Interviewer: The target is a bulb-type lectin domain-containing protein: MFSKLILLLTCVNFIWTFSNKLEPDSCLNRGQSIQSFNGCFQLIMQDDGNLVIYRLSKKEAIWASATDRTCSNRACMQGDGNFVVYDCQNKATWASGTNDHEGSSIYMQNDGNLVIYAWPSGRAIWASNTQTWC

The starting binder is a nanobody: QVQLQESGGGLVQPGSSLRLSCAASGFDFDFYVMAWVRQAPGKGPEWVSSIYPENGDTWYATSVKGRFSISRDNPSKTLYLQMNSLRPEDSAVYYCARDDPDDLSDDFDYRGQGTQVTVSS

Predicted starting complex, target first:
Amino acid sequence: MFSKLILLLTCVNFIWTFSNKLEPDSCLNRGQSIQSFNGCFQLIMQDDGNLVIYRLSKKEAIWASATDRTCSNRACMQGDGNFVVYDCQNKATWASGTNDHEGSSIYMQNDGNLVIYAWPSGRAIWASNTQTWC
Amino acid sequence: QVQLQESGGGLVQPGSSLRLSCAASGFDFDFYVMAWVRQAPGKGPEWVSSIYPENGDTWYATSVKGRFSISRDNPSKTLYLQMNSLRPEDSAVYYCARDDPDDLSDDFDYRGQGTQVTVSS
Repeated sequence: MFSKLILLLTCVNFIWTFSNKLEPDSCLNRGQSIQSFNGCFQLIMQDDGNLVIYRLSKKEAIWASATDRTCSNRACMQGDGNFVVYDCQNKATWASGTNDHEGSSIYMQNDGNLVIYAWPSGRAIWASNTQTWC
Repeated sequence: QVQLQESGGGLVQPGSSLRLSCAASGFDFDFYVMAWVRQAPGKGPEWVSSIYPENGDTWYATSVKGRFSISRDNPSKTLYLQMNSLRPEDSAVYYCARDDPDDLSDDFDYRGQGTQVTVSS
């Protein structure tokens, strides 16, 4: 009974591991990530307070918010369209600067670019400009 | 170098359906949000619908939601617009457009001649 419960918990954890986007009012907390559908690129809110895009095939950081060594603990796709890293005192430590775009989502793409698309048109309003091969 | 070629327009009666196609070349189609934009005589361009490159996420203008369906076929580098329950106010030249993240202007990048849709009784 306990071994089956442990397996169920590990299966539930696998169900939570992959999305390629953050919708409005969603956050990455420390240790959480989104990943491109091709499995090559990961955006992760690290325990050290840095928000980082990794190219997983090369174990290589290709972009960072440079918020390491702060108490930064979450990256939030806000309902106003701004993507913001906050610290433990709720101060912004990094932002995309894309407020006034209500309903926007941020996508970790198969080309290694991280892009905020505005609602309702799907127009790109911010990008990391980190396109690279897998 | 970007080329977009629209087709499938025509003259139809209200309530009819049409399927528009857009053949794309000269860029890496698979990684771009693609859109349909329409322009009626004497009016500015009106955004109709957009589609995400990889997962099929879609966006629609309120005037077409529930009637139009955008889709793409990445192997053939082709964008589609299925238009159902057509109304006279849908009459316009329809352009396919690319959303280029390197160009953060408010305008979609469209370069084709467009295809005319005319809905009249």

Where do they meet?

Designer: On strands and loops of the target that present aromatic Y107 and Y117, polar N20, Q109 and N110, and positively charged K21 and R123. Every structure and binding outcome here is a computed prediction rather than a measurement. Numbering is sequential along each chain, with no antibody scheme.

Interviewer: Binder V33 rests against target Y117, while binder D57 forms a salt bridge with target K21 and a hydrogen bond with Y107. After V33->S and D57->V, does the binder attach better?

Designer: No, it is predicted to attach less well, so the parent sequence stays. No reliable pose emerges. Losing either the nonpolar contact or the charge pair could be responsible.

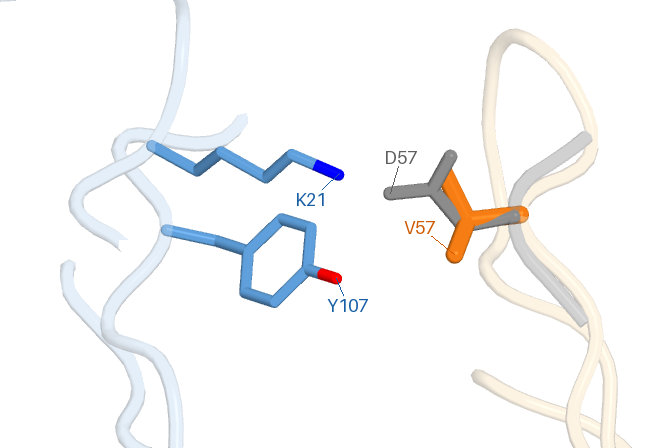
Binder D57->V overlaid on the parent pose near target K21 and Y107, with the old side chain gray, the new orange and target residues blue. In every panel, a dashed line is a polar contact in that particular model; the text goes by what most predictions agree on, which may be fewer bonds.

Interviewer: In CDR2, Y52 lies against target Y107 and Y117 and hydrogen-bonds to N20. In CDR3, F108 touches target S121 and R123. Y52->H with F108->Y would impair recognition. True?

Designer: Not true; predicted recognition improves greatly, and this becomes the parent sequence. H52 keeps both tyrosine contacts and hydrogen-bonds to target Q109, while Y108 touches only target R123. Binder E54 and N55 gain bonds to target N20, and binder D103 loses its backbone bond to target R123. The smaller ring may suit this polar patch, though neither replacement is isolated.

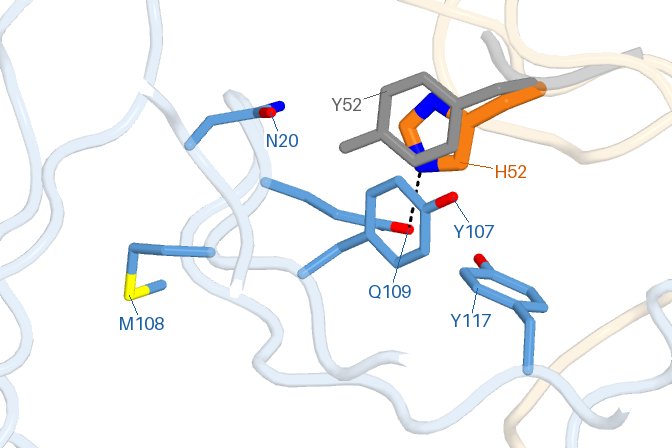
Binder Y52->H beside target N20, Y107, Q109 and Y117.

Interviewer: In CDR3, D102 hydrogen-bonds to target Q131 and Y108 leans on target R123. Do D102->T and Y108->V reduce affinity?

Designer: No, predicted affinity seems steady, and the parent sequence remains. T102 grazes target N129, V108 makes no lasting contact, and binder N55 picks up target Y107. Both old contacts look dispensable.

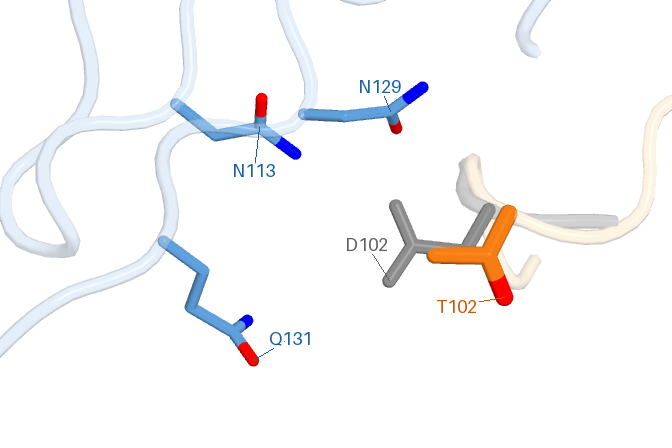
Binder D102->T near target N113, N129 and Q131.

Interviewer: D57 in CDR2 still engages target K21 and Y107. What does D57->T alone do to affinity?

Designer: It lowers predicted affinity, so D57 stays. Threonine keeps the bond to target Y107 but loses the salt bridge, and binder P101 slips off target A124. A negative charge opposite the lysine probably matters.

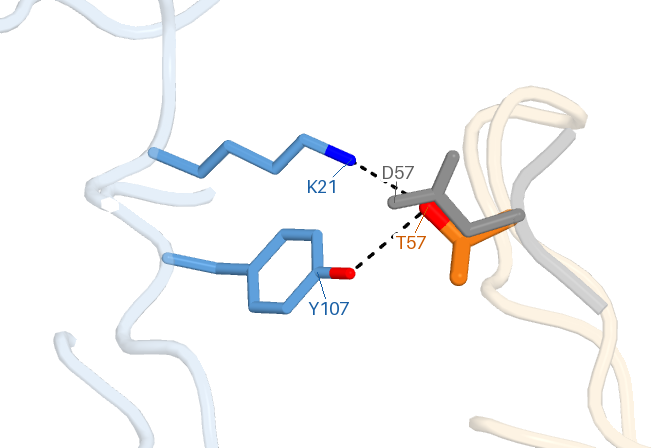
Binder D57->T facing target K21 and Y107.

Interviewer: V33 in CDR1 touches target Y117, and L104 in CDR3 touches target A124 and I125. Would a variant with V33->D and L104->F be preferred?

Designer: No, the parent sequence is expected to bind far better. The variant cannot be placed confidently. Burying a charge against an aromatic ring may be costly, or phenylalanine may crowd its neighbours.

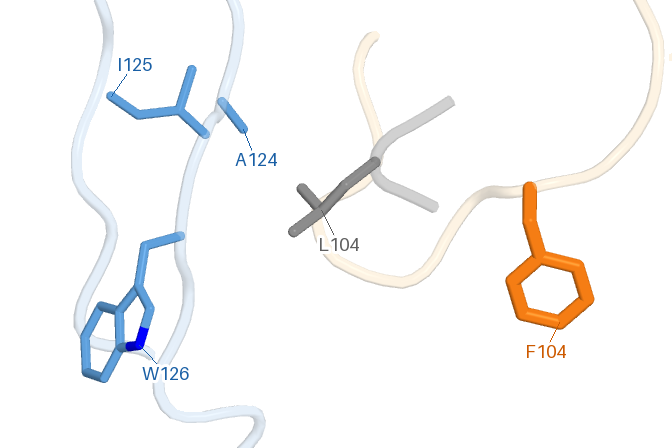
Binder L104->F overlaid on the parent pose near target A124, I125 and W126.

Interviewer: Binder D99 forms a salt bridge with target R123 and bonds to the A124 backbone. Binder P101 sits against target V115 and A124, and D57 pairs with target K21. How do D57->T, D99->E and P101->H affect the thermodynamic favourability of binding?

Designer: Computed favourability falls sharply, and none is kept. There is no dependable pose to inspect. D57->T is already unfavourable alone, and the two larger CDR3 side chains may disturb a close fit.

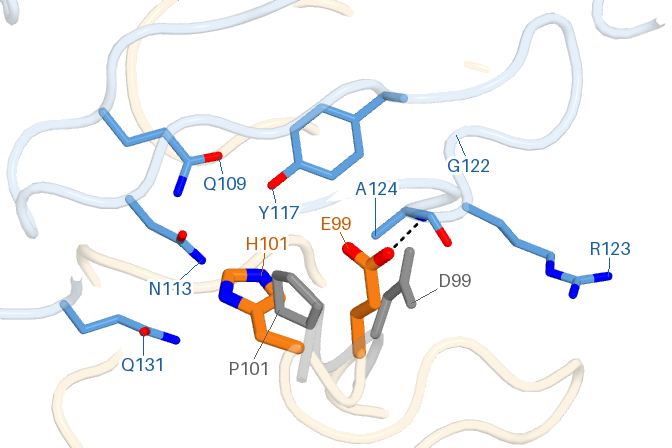
Binder P101->H and D99->E near target Y117, R123 and A124.

Interviewer: Binder H52 contacts target Y107, Y117 and Q109, and P101 rests on target V115 and A124. After H52->M and P101->Y, is attachment better?

Designer: No, modelled attachment is much weaker, so both are dropped. M52 keeps the tyrosine contacts but loses the bond to target Q109. Y101 adds packing and a hydrogen bond with target Y117, while binder D102 loses its bond to target Q131. The missing histidine bond or a strained CDR3 may outweigh those additions.

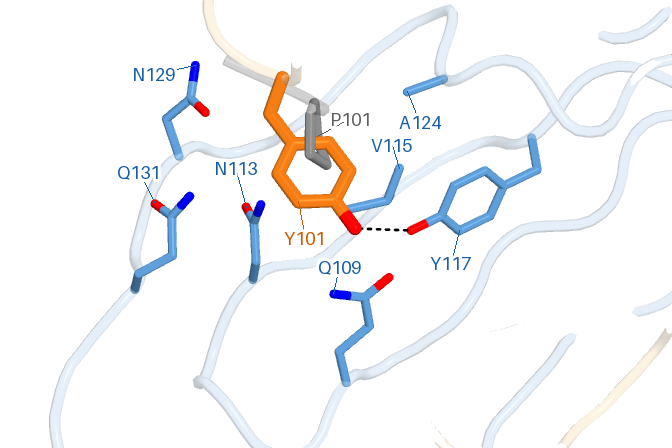
Binder P101->Y beside target V115, Y117 and A124.

Interviewer: F31 in CDR1 lies against target N110 and D111, and binder D102 bonds to target Q131. F31->H with D102->S would impair recognition. True?

Designer: Not true; predicted recognition improves, and both join the parent sequence. H31 touches only target D111, and S102 brushes target N129. The contacts don't explain the gain, though a polar ring may suit an acidic neighbour.

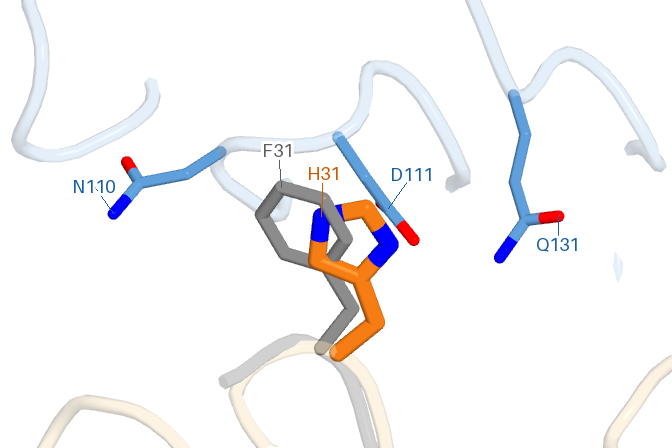
Binder F31->H near target N110, D111 and Q131.

Interviewer: Binder H52 still bonds to target Q109 beside the two tyrosines, and the backbone of binder D106 bonds to target R123. Do H52->Y and D106->Q reduce affinity?

Designer: Yes, predicted affinity drops steeply, and the parent sequence stands. No trustworthy pose results. A preference for histidine at 52 would fit the earlier variants, but removing an acid near the arginine could also contribute.

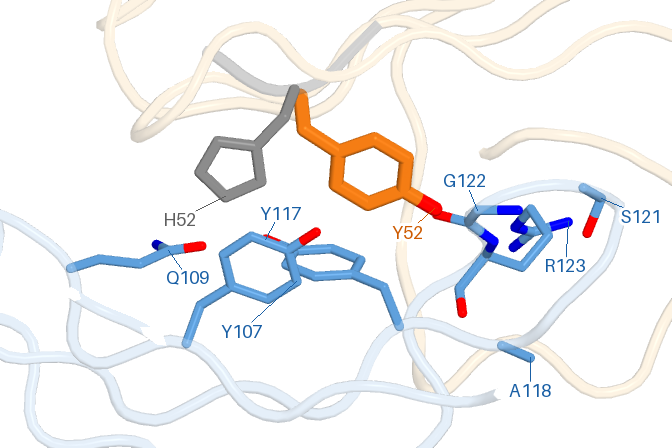
Binder H52->Y overlaid on the parent pose near target Y107, Q109 and Y117.

Interviewer: E54 in CDR2 touches target Q109 and N110, bonding to N20 and the N110 backbone. What does E54->D do to affinity?

Designer: It raises predicted affinity and is carried forward. D54 gives up target N20 and Q109 but bonds to both the backbone and side chain of N110, while binder H52 gains packing against target Q109. The charge is unchanged, so the shorter reach probably fits better.

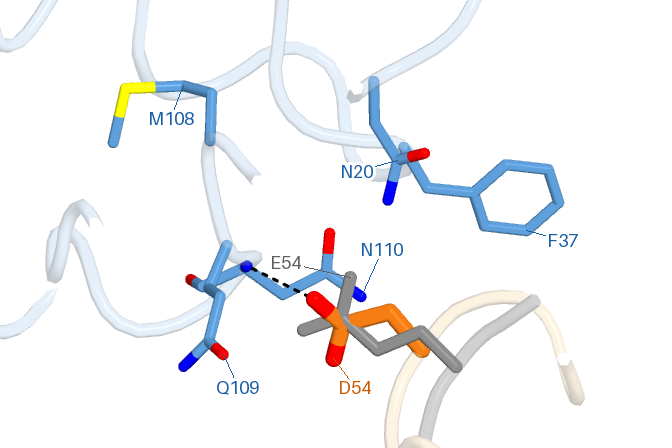
Binder E54->D beside target N20, Q109 and N110.

Interviewer: Binder D107 in CDR3 bonds through its backbone to target R123. Would the D107->E variant be preferred?

Designer: No, neither is predicted to bind better, so D107 stays. The backbone bond survives, presumably because it depends little on side-chain length.

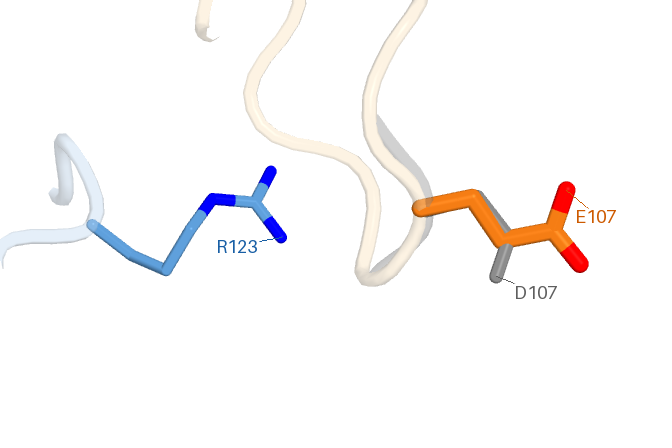
Binder D107->E near target R123.

Interviewer: Binder Y32 grazes target Q131, W59 covers target Y107, Y117 and P120 through G122, and D99 holds target R123 and A124. How do Y32->N, W59->E and D99->I affect the favourability of binding?

Designer: Computed favourability goes far down, and all are discarded. N32 has no lasting contact, E59 shifts to target W119 and P120, and I99 touches target R123 without either former polar interaction. Binder W47 gains a bond to target S121, but H52 loses target Q109 and S105 its backbone bond to target R123. Losing the broad tryptophan face and the salt bridge plausibly undermines the fit.

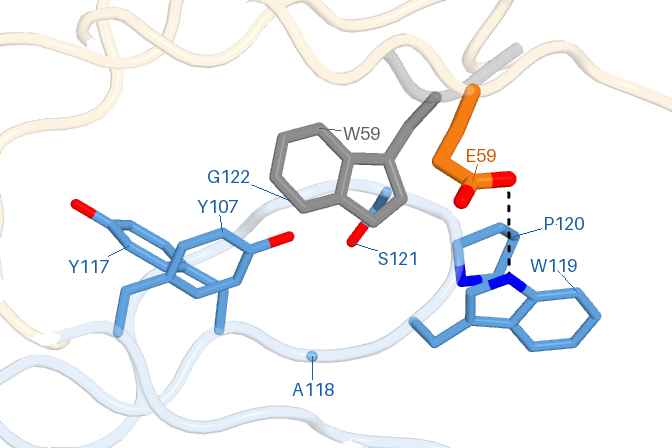
Binder W59->E near target Y107, Y117, W119 and P120.

Interviewer: Binder H31 touches target D111, and H52 meets target Y107, Q109 and Y117. Does the binder attach better after H31->F and H52->F?

Designer: No, it is predicted to attach far less well, so both histidines stay. The pose is uncertain, but phenylalanine cannot supply the hydrogen bond to target Q109, which may be part of the reason.

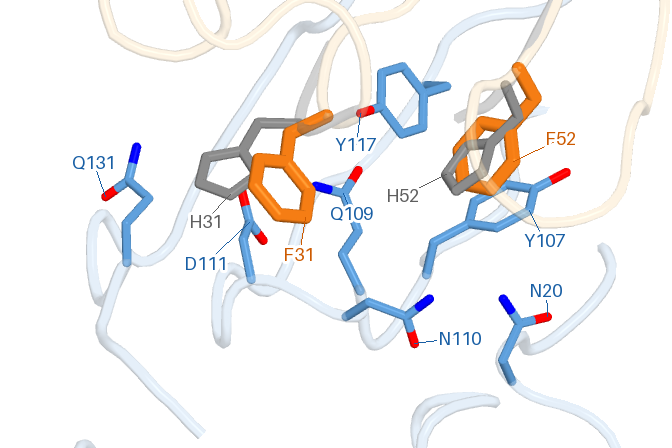
Binder H52->F and H31->F near target Y107, Q109, D111 and Y117.

Interviewer: Binder D54 bonds to target N110, D57 to target K21 and Y107, and the D106 backbone to target R123. D54->E, D57->E and D106->I would impair recognition. True?

Designer: True, predicted recognition suffers greatly, and the parent sequence stands. E54 loses the side-chain bond to target N110, and binder S105 its backbone bond to target R123, while E57 and I106 keep their interactions. Reversing the favourable shortening at 54 probably contributes, but the contacts don't fully explain so large a fall.

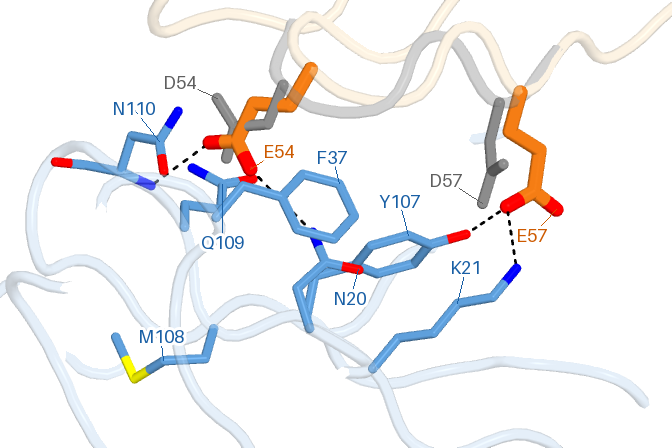
Binder D54->E and D57->E near target K21, Y107 and N110.

Interviewer: Y32 in CDR1 only skims target Q131. Does Y32->P reduce affinity?

Designer: Yes, predicted affinity decreases sharply, so Y32 stays. P32 makes no stable contact, but there is little to lose. Proline restricts the backbone and removes its amide hydrogen, so it may distort the loop.

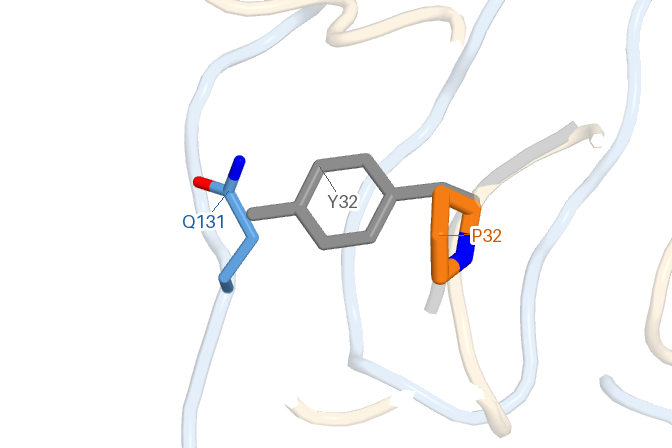
Binder Y32->P near target Q131.

Interviewer: N55 in CDR2 bonds to target N20. In CDR3, D103 has no lasting contact and the S105 backbone bonds to target R123. What do N55->D, D103->K and S105->G do to affinity?

Designer: They raise predicted affinity, and all are kept. D55 retains target N20 and adds a salt bridge to K21. Neither K103 nor G105 holds the target steadily, but binder L104 now reaches target W126. The added charge pair or a resettled CDR3 could explain the gain.

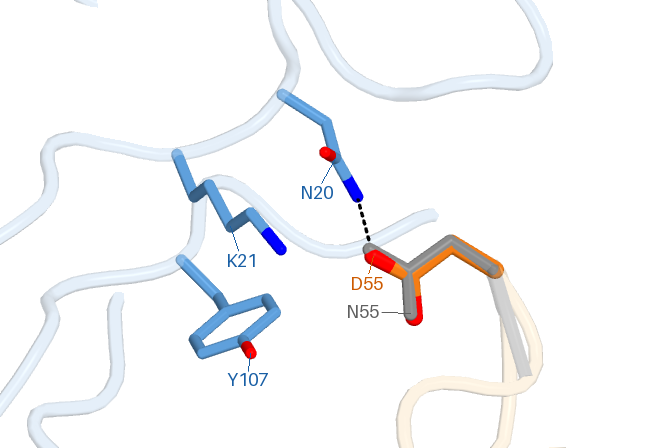
Binder N55->D beside target N20, K21 and Y107.

Interviewer: Which design comes out best overall?

Designer: The one carrying F31->H, Y52->H, E54->D, N55->D, D102->S, D103->K, S105->G and F108->Y. Its modelled interface is confident, and it is predicted to bind far better than the start: QVQLQESGGGLVQPGSSLRLSCAASGFDFDHYVMAWVRQAPGKGPEWVSSIHPDDGDTWYATSVKGRFSISRDNPSKTLYLQMNSLRPEDSAVYYCARDDPSKLGDDYDYRGQGTQVTVSS

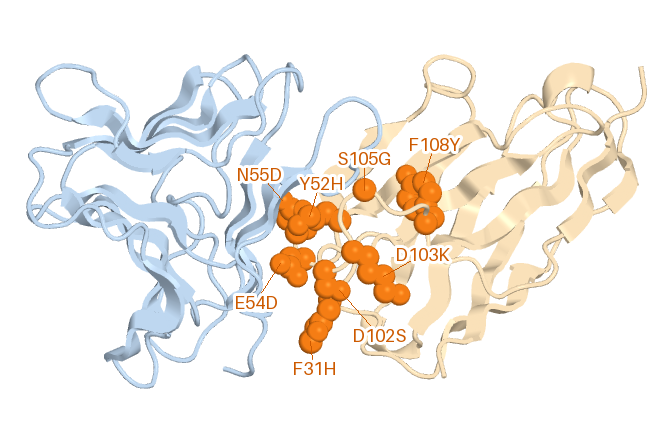
The final complex, with the target pale blue, the binder pale orange and side chains that differ from the start as orange spheres.

Interviewer: What does this target want from a binder?

Designer: The predictions favour a compact, acidic CDR2: histidine at 52 against target Y107, Y117 and Q109, aspartate at 54 for target N110, and aspartates at 55 and 57 for target K21. Of these, only 54 and 57 are isolated by single replacements.

Favoured designs also keep nonpolar packing through binder V33, W59, P101 and L104, with H31 beside target D111 and D99 paired with target R123. Binder positions 102, 107 and 108 seem more tolerant.

The predictions argue against proline at 32, lengthening 54 or removing the charge at 57. With less certainty, because the replacements come in groups, they also discourage polar residues at 33, bulky rings at 101, and giving up H52, W59 or D99.